# Antibody Fv variants against D-alanine--poly(phosphoribitol) ligase subunit 2

The target is subunit 2 of a bacterial D-alanine--poly(phosphoribitol) ligase.

Target sequence: METHMEELLRILKELRPDIDFNEKKALIDDGVLDSFDIVALVGEIGETFDVQIGVEGLVPENFNTVQAILGLINRLRDGE

The binder is an antibody Fv with the starting sequence: VH: EVTLKESGPALVKPTQTLTLTCTFSGFSLSDPGVEAGWIRQPPGKALEWLANIWGDYFKFYNPSLKNRLTISKDTSKNQVVLTMTNMDPVDTATYYCARTAAKAFDVWGQGTMVTVSS VL: DIQMTQSPSSLSASVGDRVTITCLASEDIIGRLAWYQQKPGKAPKLLIYAADDLESGVPSRFSGSGSGTDYTLTISSLQPEDFATYYCQQVRNAPWTFGGGTKVEIK

Folding the sequences together gives this model.
């Protein structure tokens, strides 16, 4: 049984196999993930974790690290 | 069904600022899974990407033009707006807005021709 | 910037021909390539995304292939409505650059 972190890392690895997410910070601010990455990521997160990321959640702070993305997912799951 | 429509002036004088508006129909710009962008095509030439916007804060610009471009959205009008400063005759082109999905621009507006001339 | 070199710049073909268009990236784009069709006076239309995924509603005679730096669009049996200009675009890193286009003309 996969944890939410394990599922998230699989999504990210499929999206950008060229990125070592263990070492990256400021994924948005430093342009590591671009607009095509983010659109795909949000869609896959919504489907995999059965959540809706509203426009208020679409800020760089929620996507700049893997831990931030996981925190967003967990907050959306807990508030449902 | 989703459609996009560009609007703006057909003629702009050199040094003026161009403002283009893209109006979306068939979905809301509040929807988080979709972003929009602008692409231009000079007559008889290849396509050139200009800018993308997703949400209020995720903005991406072609680096060769970044100091001339501003992209924003007006959610109340379901519109995306592009401004381009200091227009020059070489900026004469058809300007397209397009939606980003599935790792490509999947829906395009019809385009609007902008001529930059005295 | 990642440059996209598209070849040939034009070709002439007959209905029923197999047509192949090549796109070379200046660096590895990890399959992040789209193909568009554009007819005169019209906006581009998406054909292929992610190098080999066919967009909904696009006829199965269109196919994409390739990896790394080398990508190909194939039309298996050219139809009258396929005479158009075709563009590739890389979407690995901004700026998301297009190829120069390939005009497919009637022979």
């Amino acid at each position: 049984m996969e944890t939410h972190m394990e599922e998230l890392l699989r999504i990210l690895k499929e999206l950008r196999p060229d990125i070592d997410f263990n070492e990256k910070k400021a994924l948005i601010d430093d342009g590591v993930l671009d607009s095509f990455d983010i659109v795909a990521l949000v869609g896959e997160i919504g489907e995999t974790f059965d959540v809706q990321i509203g426009v208020e959640g679409l800020v760089p702070e929620n996507f700049n690290t893997v831990q931030a993305i996981l925190g967003l997912i967990n907050r959306l799951r807990d508030g449902e | 069904e989703v459609t996009l429509k560009e609007s703006g002036p057909a003629l702009v004088k050199p040094t003026q600022t161009l403002t283009l508006t893209c109006t979306f129909s068939g979905f809301s710009l509040s929807d988080p899974g979709v972003e929009a962008g602008w692409i231009r095509q000079p007559p008889g030439k290849a396509l050139e990407w200009l800018a993308n916007i997703w949400g209020d804060y995720f903005k991406f610009y072609n680096p060769s033009l970044k100091n001339r471009l501003t992209i924003s959205k007006d959610t109340s009008k379901n519109q995306v707006v592009l401004t381009m400063t200091n227009m020059d005759p070489v900026d004469t082109a058809t300007y397209y807005c397009a939606r980003t999905a599935a790792k490509a621009f999947d829906v395009w507006g019809q385009g609007t021709m902008v001529t930059v001339s005295s | 910037d990642i440059q996209m070199t598209q070849s040939p710049s034009s070709l002439s073909a007959s209905v029923g021909d197999r047509v192949t268009i090549t796109c070379l990236a200046s660096e590895d784009i990890i399959g992040r390539l789209a193909w568009y069709q554009q007819k005169p006076g019209k906006a581009p239309k998406l054909l292929i995304y992610a190098a080999d995924d066919l967009e909904s509603g696009v006829p199965s005679r269109f196919s994409g292939s390739g990896s790394g730096t080398d990508y190909t669009l194939t039309i298996s049996s050219l139809q009258p409505e396929d005479f158009a200009t075709y563009y590739c675009q890389q979407v690995r890193n901004a700026p998301w650059t297009f190829g120069g286009g390939t005009k497919v003309e009637i022979k």

The site comprises a helical segment from S35 to V39, the acidic loop before it (I28 to D34), a loop bearing R16 and D18, and a largely nonpolar patch between V55 and F63. Numbering is sequential along each chain and follows no antibody scheme. All structures and binding changes described here are computational predictions, not experimental observations. Each variant is built on and compared with the reference, meaning the best design so far.

## 1. Light I30S

Light I30S leaves predicted affinity essentially unchanged, and the starting design remains the reference. The CDR-L1 isoleucine only grazes target R16, P17 and D18, and serine makes no lasting contact, so little appears to be lost.

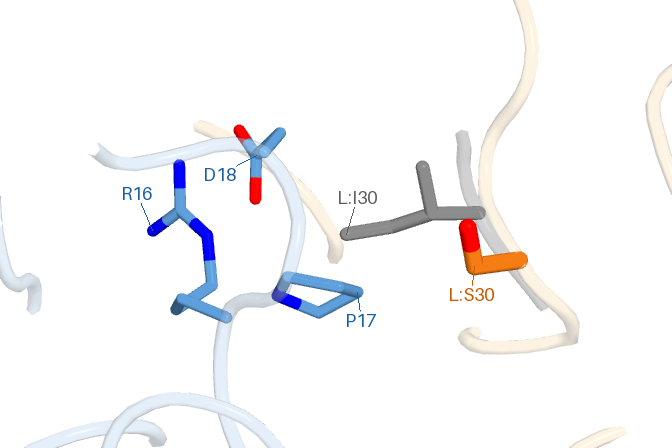
Light I30S near target R16, P17 and D18, with the old side chain gray, the new one orange and target residues blue. Each close-up shows one of several predicted models, with close polar atoms joined by dashes; only those that persist from model to model count as bonds in the text.

## 2. Heavy G33I/T100I

With heavy G33I/T100I, predicted affinity is much higher, and this variant becomes the reference. In CDR-H3, both T100 and I100 lie against target F36, but isoleucine offers the ring a larger, wholly nonpolar surface. In CDR-H1, G33 brushes target V39, whereas I33 has no persistent partner.

Elsewhere, heavy K103 reaches target F36, heavy W54 exchanges target V42 and L58 for S35, and light R32 loses its hydrogen bond to the target L15 backbone. Better burial of F36 is a plausible cause, although I33 could act by shaping its loop, and neither mutation is tested alone.

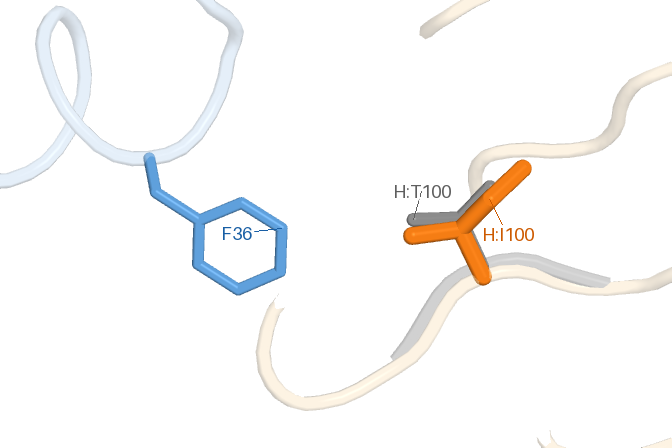
Heavy T100I beside target F36, with the old binder superimposed on the new pose.

## 3. Heavy K103R

Heavy K103R is predicted to improve binding and is carried forward. The CDR-H3 lysine rests against target F36; arginine keeps that contact and adds salt bridges to target D34 and D37. Its broad guanidinium group probably spans these carboxylates better than a lysine amine can. Light I30 also meets target D18, and light A94 gains a backbone-to-backbone hydrogen bond with target G31.

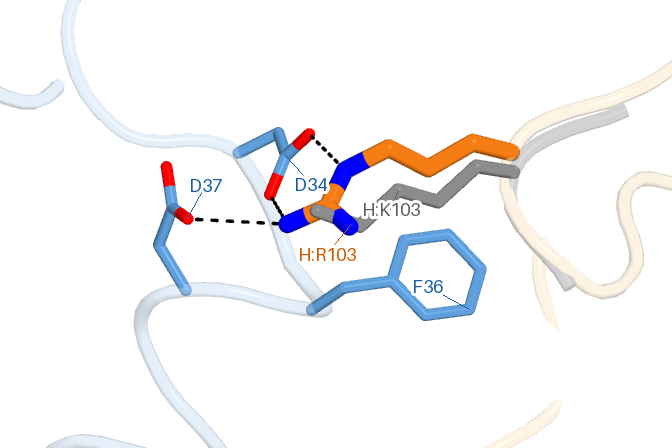
Heavy K103R with target D34, F36 and D37.

## 4. Heavy E35S/light R92A

Heavy E35S/light R92A is expected to reduce affinity sharply, so the reference stands. Heavy E35 hydrogen-bonds to target S35, while the shorter serine merely skims target V39. In CDR-L3, alanine removes the salt bridge between R92 and target D18. The pose shifts, and heavy R103 loses its bridge to target D34 and its contact with F36. Either mutation, or both, could be responsible.

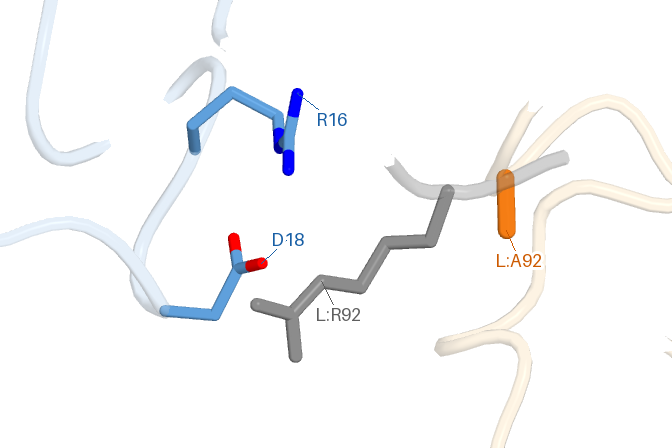
Light R92A near target R16 and D18.

## 5. Light N93S

Predicted affinity is about the same with light N93S, which is not retained. The CDR-L3 asparagine hydrogen-bonds to target R16, whereas serine makes only marginal contact with target G31. The bond seems to contribute little, perhaps because water can replace it.

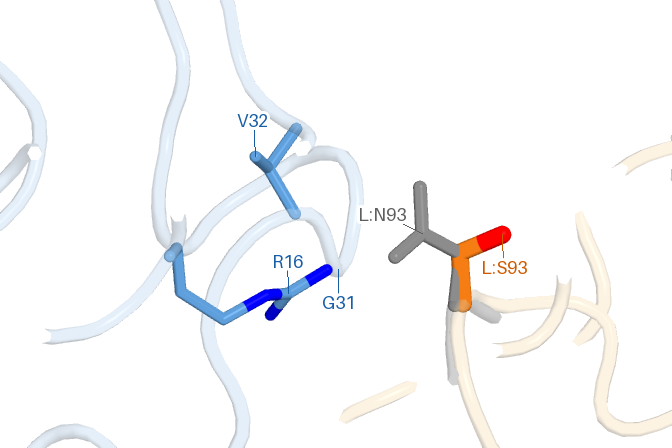
Light N93S with target R16, G31 and V32.

## 6. Heavy W54L/light A94V

For heavy W54L/light A94V, predicted affinity is much lower, and both mutations are dropped. Leucine in CDR-H2 meets target S35, I38 and V39 as tryptophan does, though with a smaller surface. Light V94 loses the backbone hydrogen bond and close fit that alanine has with target G31. The pose moves, and the salt bridge from heavy R103 to target D34 breaks. A branched valine may fit poorly against the target loop, but its effect cannot be separated from the loss of the aromatic ring.

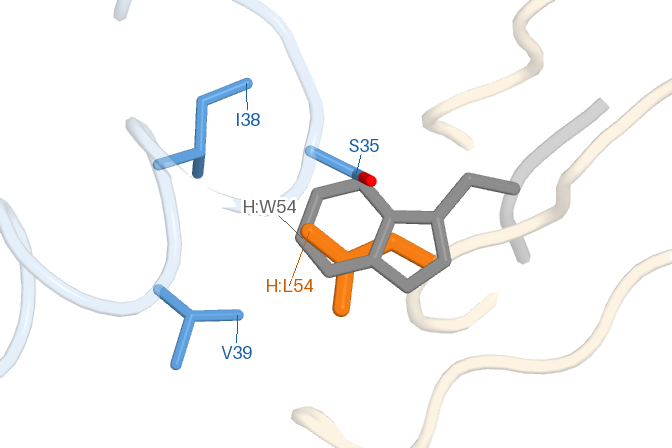
Heavy W54L beside target S35, I38 and V39.

## 7. Heavy W54F/light I30S

Heavy W54F/light I30S has no appreciable effect on predicted binding, and the reference is kept. Phenylalanine holds target S35 and V39 but not I38, and serine gives up the contact with target D18. Light R32 also loses its salt bridges to target D34 and D37. Since I30S alone is neutral in the starting design, a smaller aromatic ring appears adequate at heavy position 54.

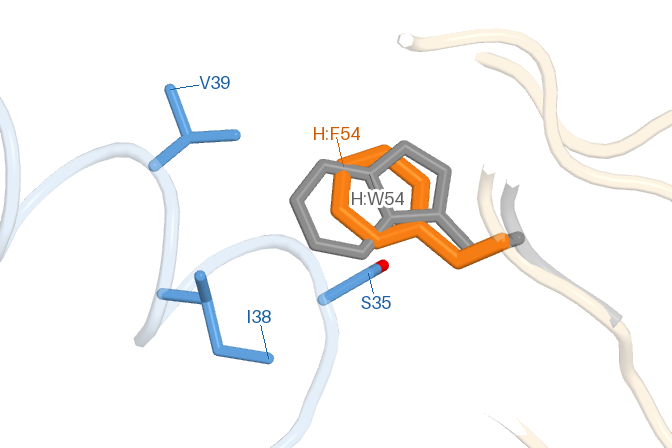
Heavy W54F beside target S35, I38 and V39.

## 8. Heavy R103S

Heavy R103S is predicted to impair binding and is set aside. Serine hydrogen-bonds to target D34, but the salt bridges to D34 and D37 disappear, and neither this residue nor heavy I100 still lies against target F36. As in variant 3, the position seems to benefit from both reach and a broad cationic group.

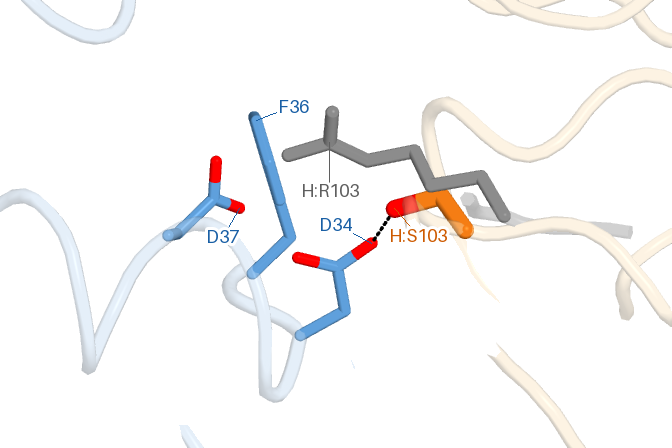
Heavy R103S with target D34, F36 and D37.

## 9. Heavy F58L

Little change in affinity is predicted for heavy F58L, so phenylalanine stays. Its ring in CDR-H2 touches target I28, I38, L58, V59, P60 and F63, of which leucine retains I28, V59 and P60. Neighboring heavy Y57 leaves target P60 for V55 and L58. A smaller hydrophobic side chain may suffice here, possibly with compensation from the tyrosine.

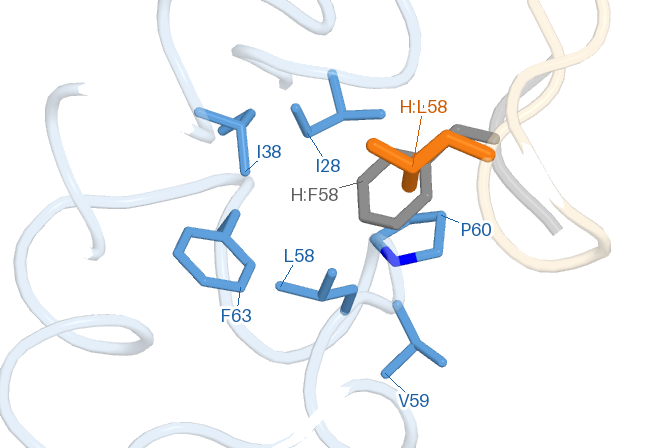
Heavy F58L among target I28, I38, L58, V59, P60 and F63.

## 10. Light P95F

Light P95F is expected to enhance affinity and joins the reference. The CDR-L3 proline has no stable target contact, whereas phenylalanine lies against target D30 and G31. Light N93 and A94 gain contacts with target V32 and D34, respectively, while heavy F58 loses target F63. Glycine leaves the target backbone accessible to a flat ring, which may explain the gain; removing proline may also let the binder loop settle closer.

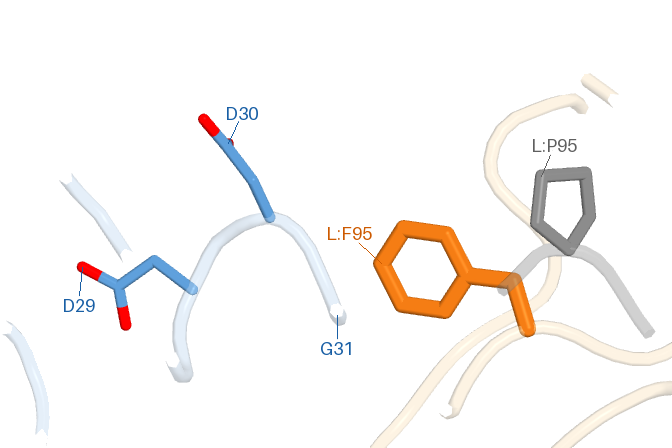
Light P95F beside target D29, D30 and G31.

## 11. Light D53N

Light D53N is predicted to be neutral for binding and is not adopted. Neither residue at this CDR-L2 position engages the target consistently, and the negative charge removed is probably too distant from the acidic site to matter.

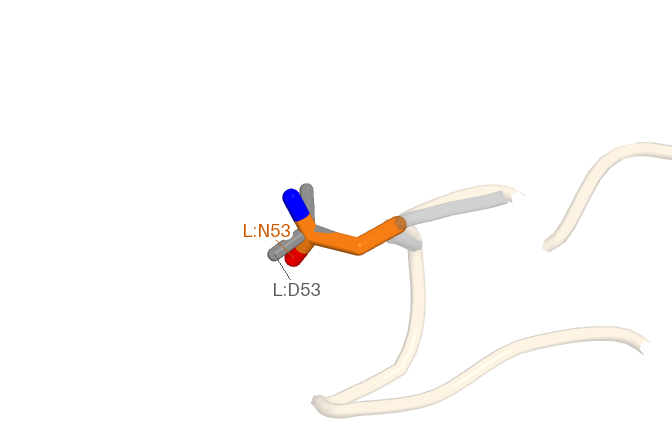
Light D53N, with no target residue close enough to be drawn.

## 12. Heavy E35M/W54Q

Predicted affinity is lower with heavy E35M/W54Q, leaving the reference in place. Methionine touches target S35 and F36 but lacks the glutamate's hydrogen bond to S35. Glutamine supplies its own hydrogen bond to that serine, yet gives up the tryptophan's contacts with target I38 and V39. Light R32 also loses its salt bridges. The exchange of polar and nonpolar roles appears to suit the helix poorly, though the cost cannot be assigned to either mutation.

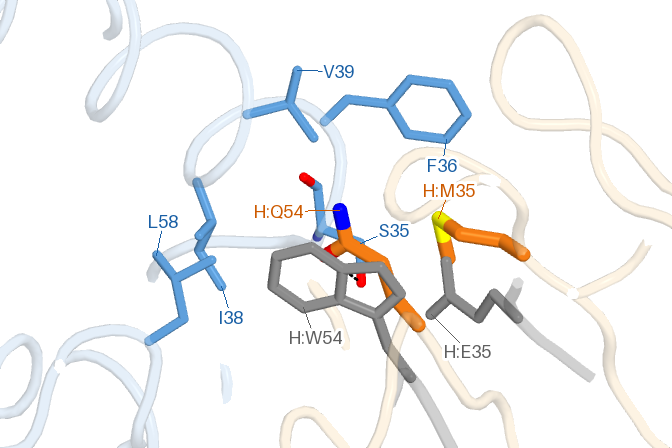
Heavy E35M/W54Q with target S35, F36, I38, V39 and L58.

## 13. Light I30R

With light I30R, predicted affinity stays level, and isoleucine is kept. Arginine preserves the contact with target D18 and adds a salt bridge to it, but also approaches the positively charged target R16. Meanwhile, light R32 loses its bridge to target D34, and light N93 parts from target V32. These gains and losses may cancel.

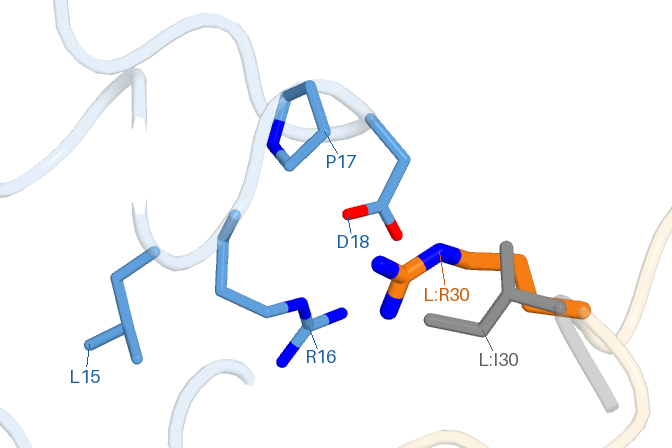
Light I30R near target L15, R16, P17 and D18.

## 14. Light F95Y

Light F95Y is expected neither to enhance nor to reduce affinity, and the reference is unchanged. Tyrosine covers target D30 and G31 as phenylalanine does, and adds hydrogen bonds to the backbone of target D29 and G31. These may only repay the cost of desolvating the hydroxyl, suggesting that the shared ring is what matters.

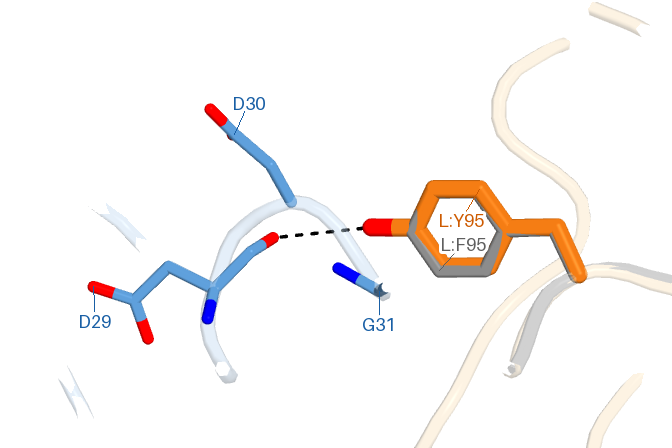
Light F95Y beside target D29, D30 and G31.

## 15. Light R32H

Predicted binding is comparable after light R32H, which is not carried forward. The CDR-L1 arginine forms salt bridges with target D34 and D37 while lying against target R16; histidine keeps no regular contact. Relief of repulsion from R16 may offset the lost bridges, particularly as heavy R103 already pairs with the same aspartates.

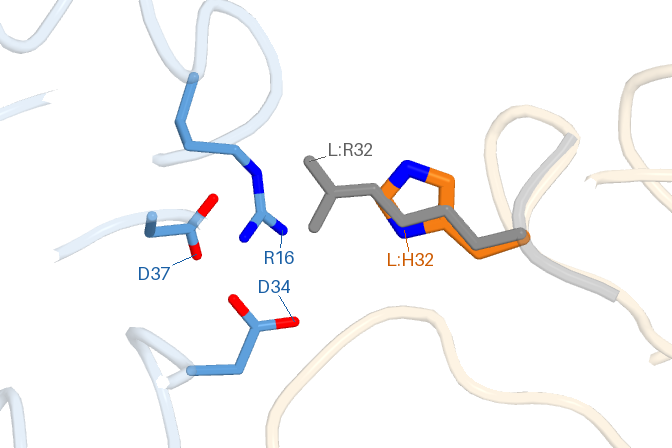
Light R32H with target R16, D34 and D37.

## 16. Heavy R103K/light R92Y

Heavy R103K/light R92Y is predicted to impair binding, and the reference holds. Lysine keeps the contact with target F36 and the bridge to D34, but not the bridge to D37. Tyrosine replaces the salt bridge to target D18 with a hydrogen bond and packing, while light N93 loses target R16 and V32. Variant 3 points to the lysine as a likely cause, although this pair alone cannot establish that.

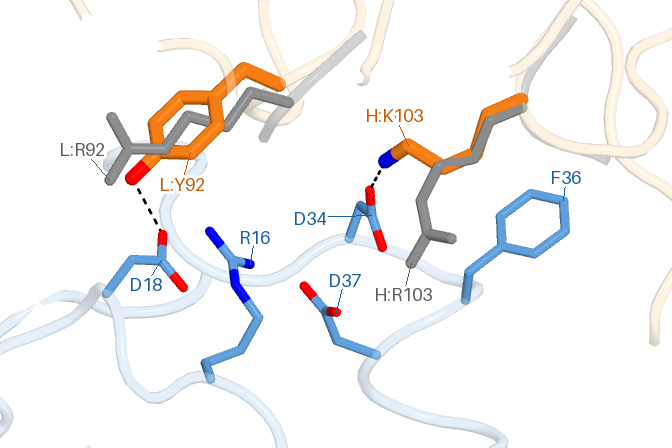
Heavy R103K/light R92Y with target R16, D18, D34, F36 and D37.

## 17. Light R92Y

On its own, light R92Y leaves predicted affinity much the same and is not retained. Tyrosine again trades the salt bridge for a hydrogen bond and packing at target D18, and removes a positive charge near target R16. Light N93 again loses its contacts, and light A94 leaves target D34. That these changes are tolerated implicates heavy R103K in the preceding result.

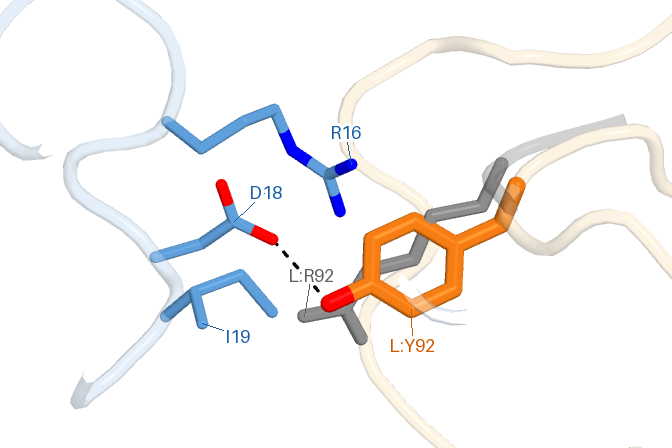
Light R92Y near target R16, D18 and I19.

## The resulting design and the preferences of the site

The best design is variant 10, which carries heavy G33I/T100I/K103R and light P95F and has much higher predicted affinity than the starting Fv.

Its sequence is: VH: EVTLKESGPALVKPTQTLTLTCTFSGFSLSDPIVEAGWIRQPPGKALEWLANIWGDYFKFYNPSLKNRLTISKDTSKNQVVLTMTNMDPVDTATYYCARIAARAFDVWGQGTMVTVSS VL: DIQMTQSPSSLSASVGDRVTITCLASEDIIGRLAWYQQKPGKAPKLLIYAADDLESGVPSRFSGSGSGTDYTLTISSLQPEDFATYYCQQVRNAFWTFGGGTKVEIK

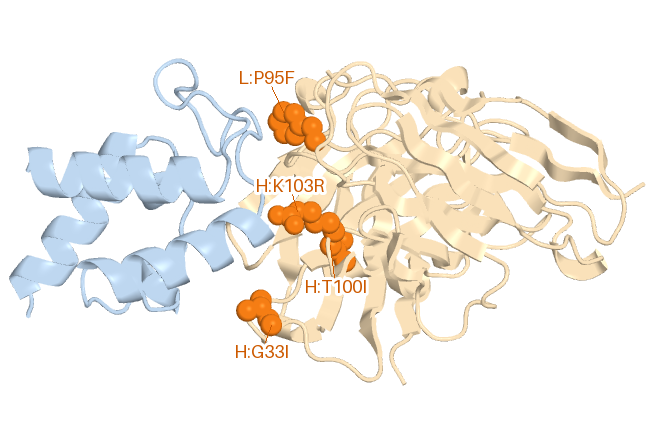
The final complex, with the target pale blue, the binder pale orange and side chains that differ from the start as orange spheres.

The predictions favor a binder that covers target F36 and pairs with the flanking D34 and D37. Arginine at heavy 103 does both and is preferred to lysine or serine. Isoleucine at heavy 100 adds nonpolar surface against F36, though it is supported only jointly with isoleucine at heavy 33. At light 95, an aromatic ring over target D30 and G31 is favored, with phenylalanine and tyrosine about equal.

On the evidence of paired mutations, the predictions also favor keeping glutamate at heavy 35 to hydrogen-bond with target S35, an aromatic residue at heavy 54 against the helix, and alanine at light 94 beside target G31. Light 92 can engage target D18 through arginine or tyrosine, and heavy 58 can meet the nonpolar patch through phenylalanine or leucine.

The mutations tried at light 30, 32, 53 and 93 make little predicted difference, even when they add or remove a salt bridge or hydrogen bond. The changes to avoid are replacing heavy R103 with lysine or serine, truncating heavy E35 and light R92 together, and removing the ring at heavy 54 alongside valine at light 94 or methionine at heavy 35.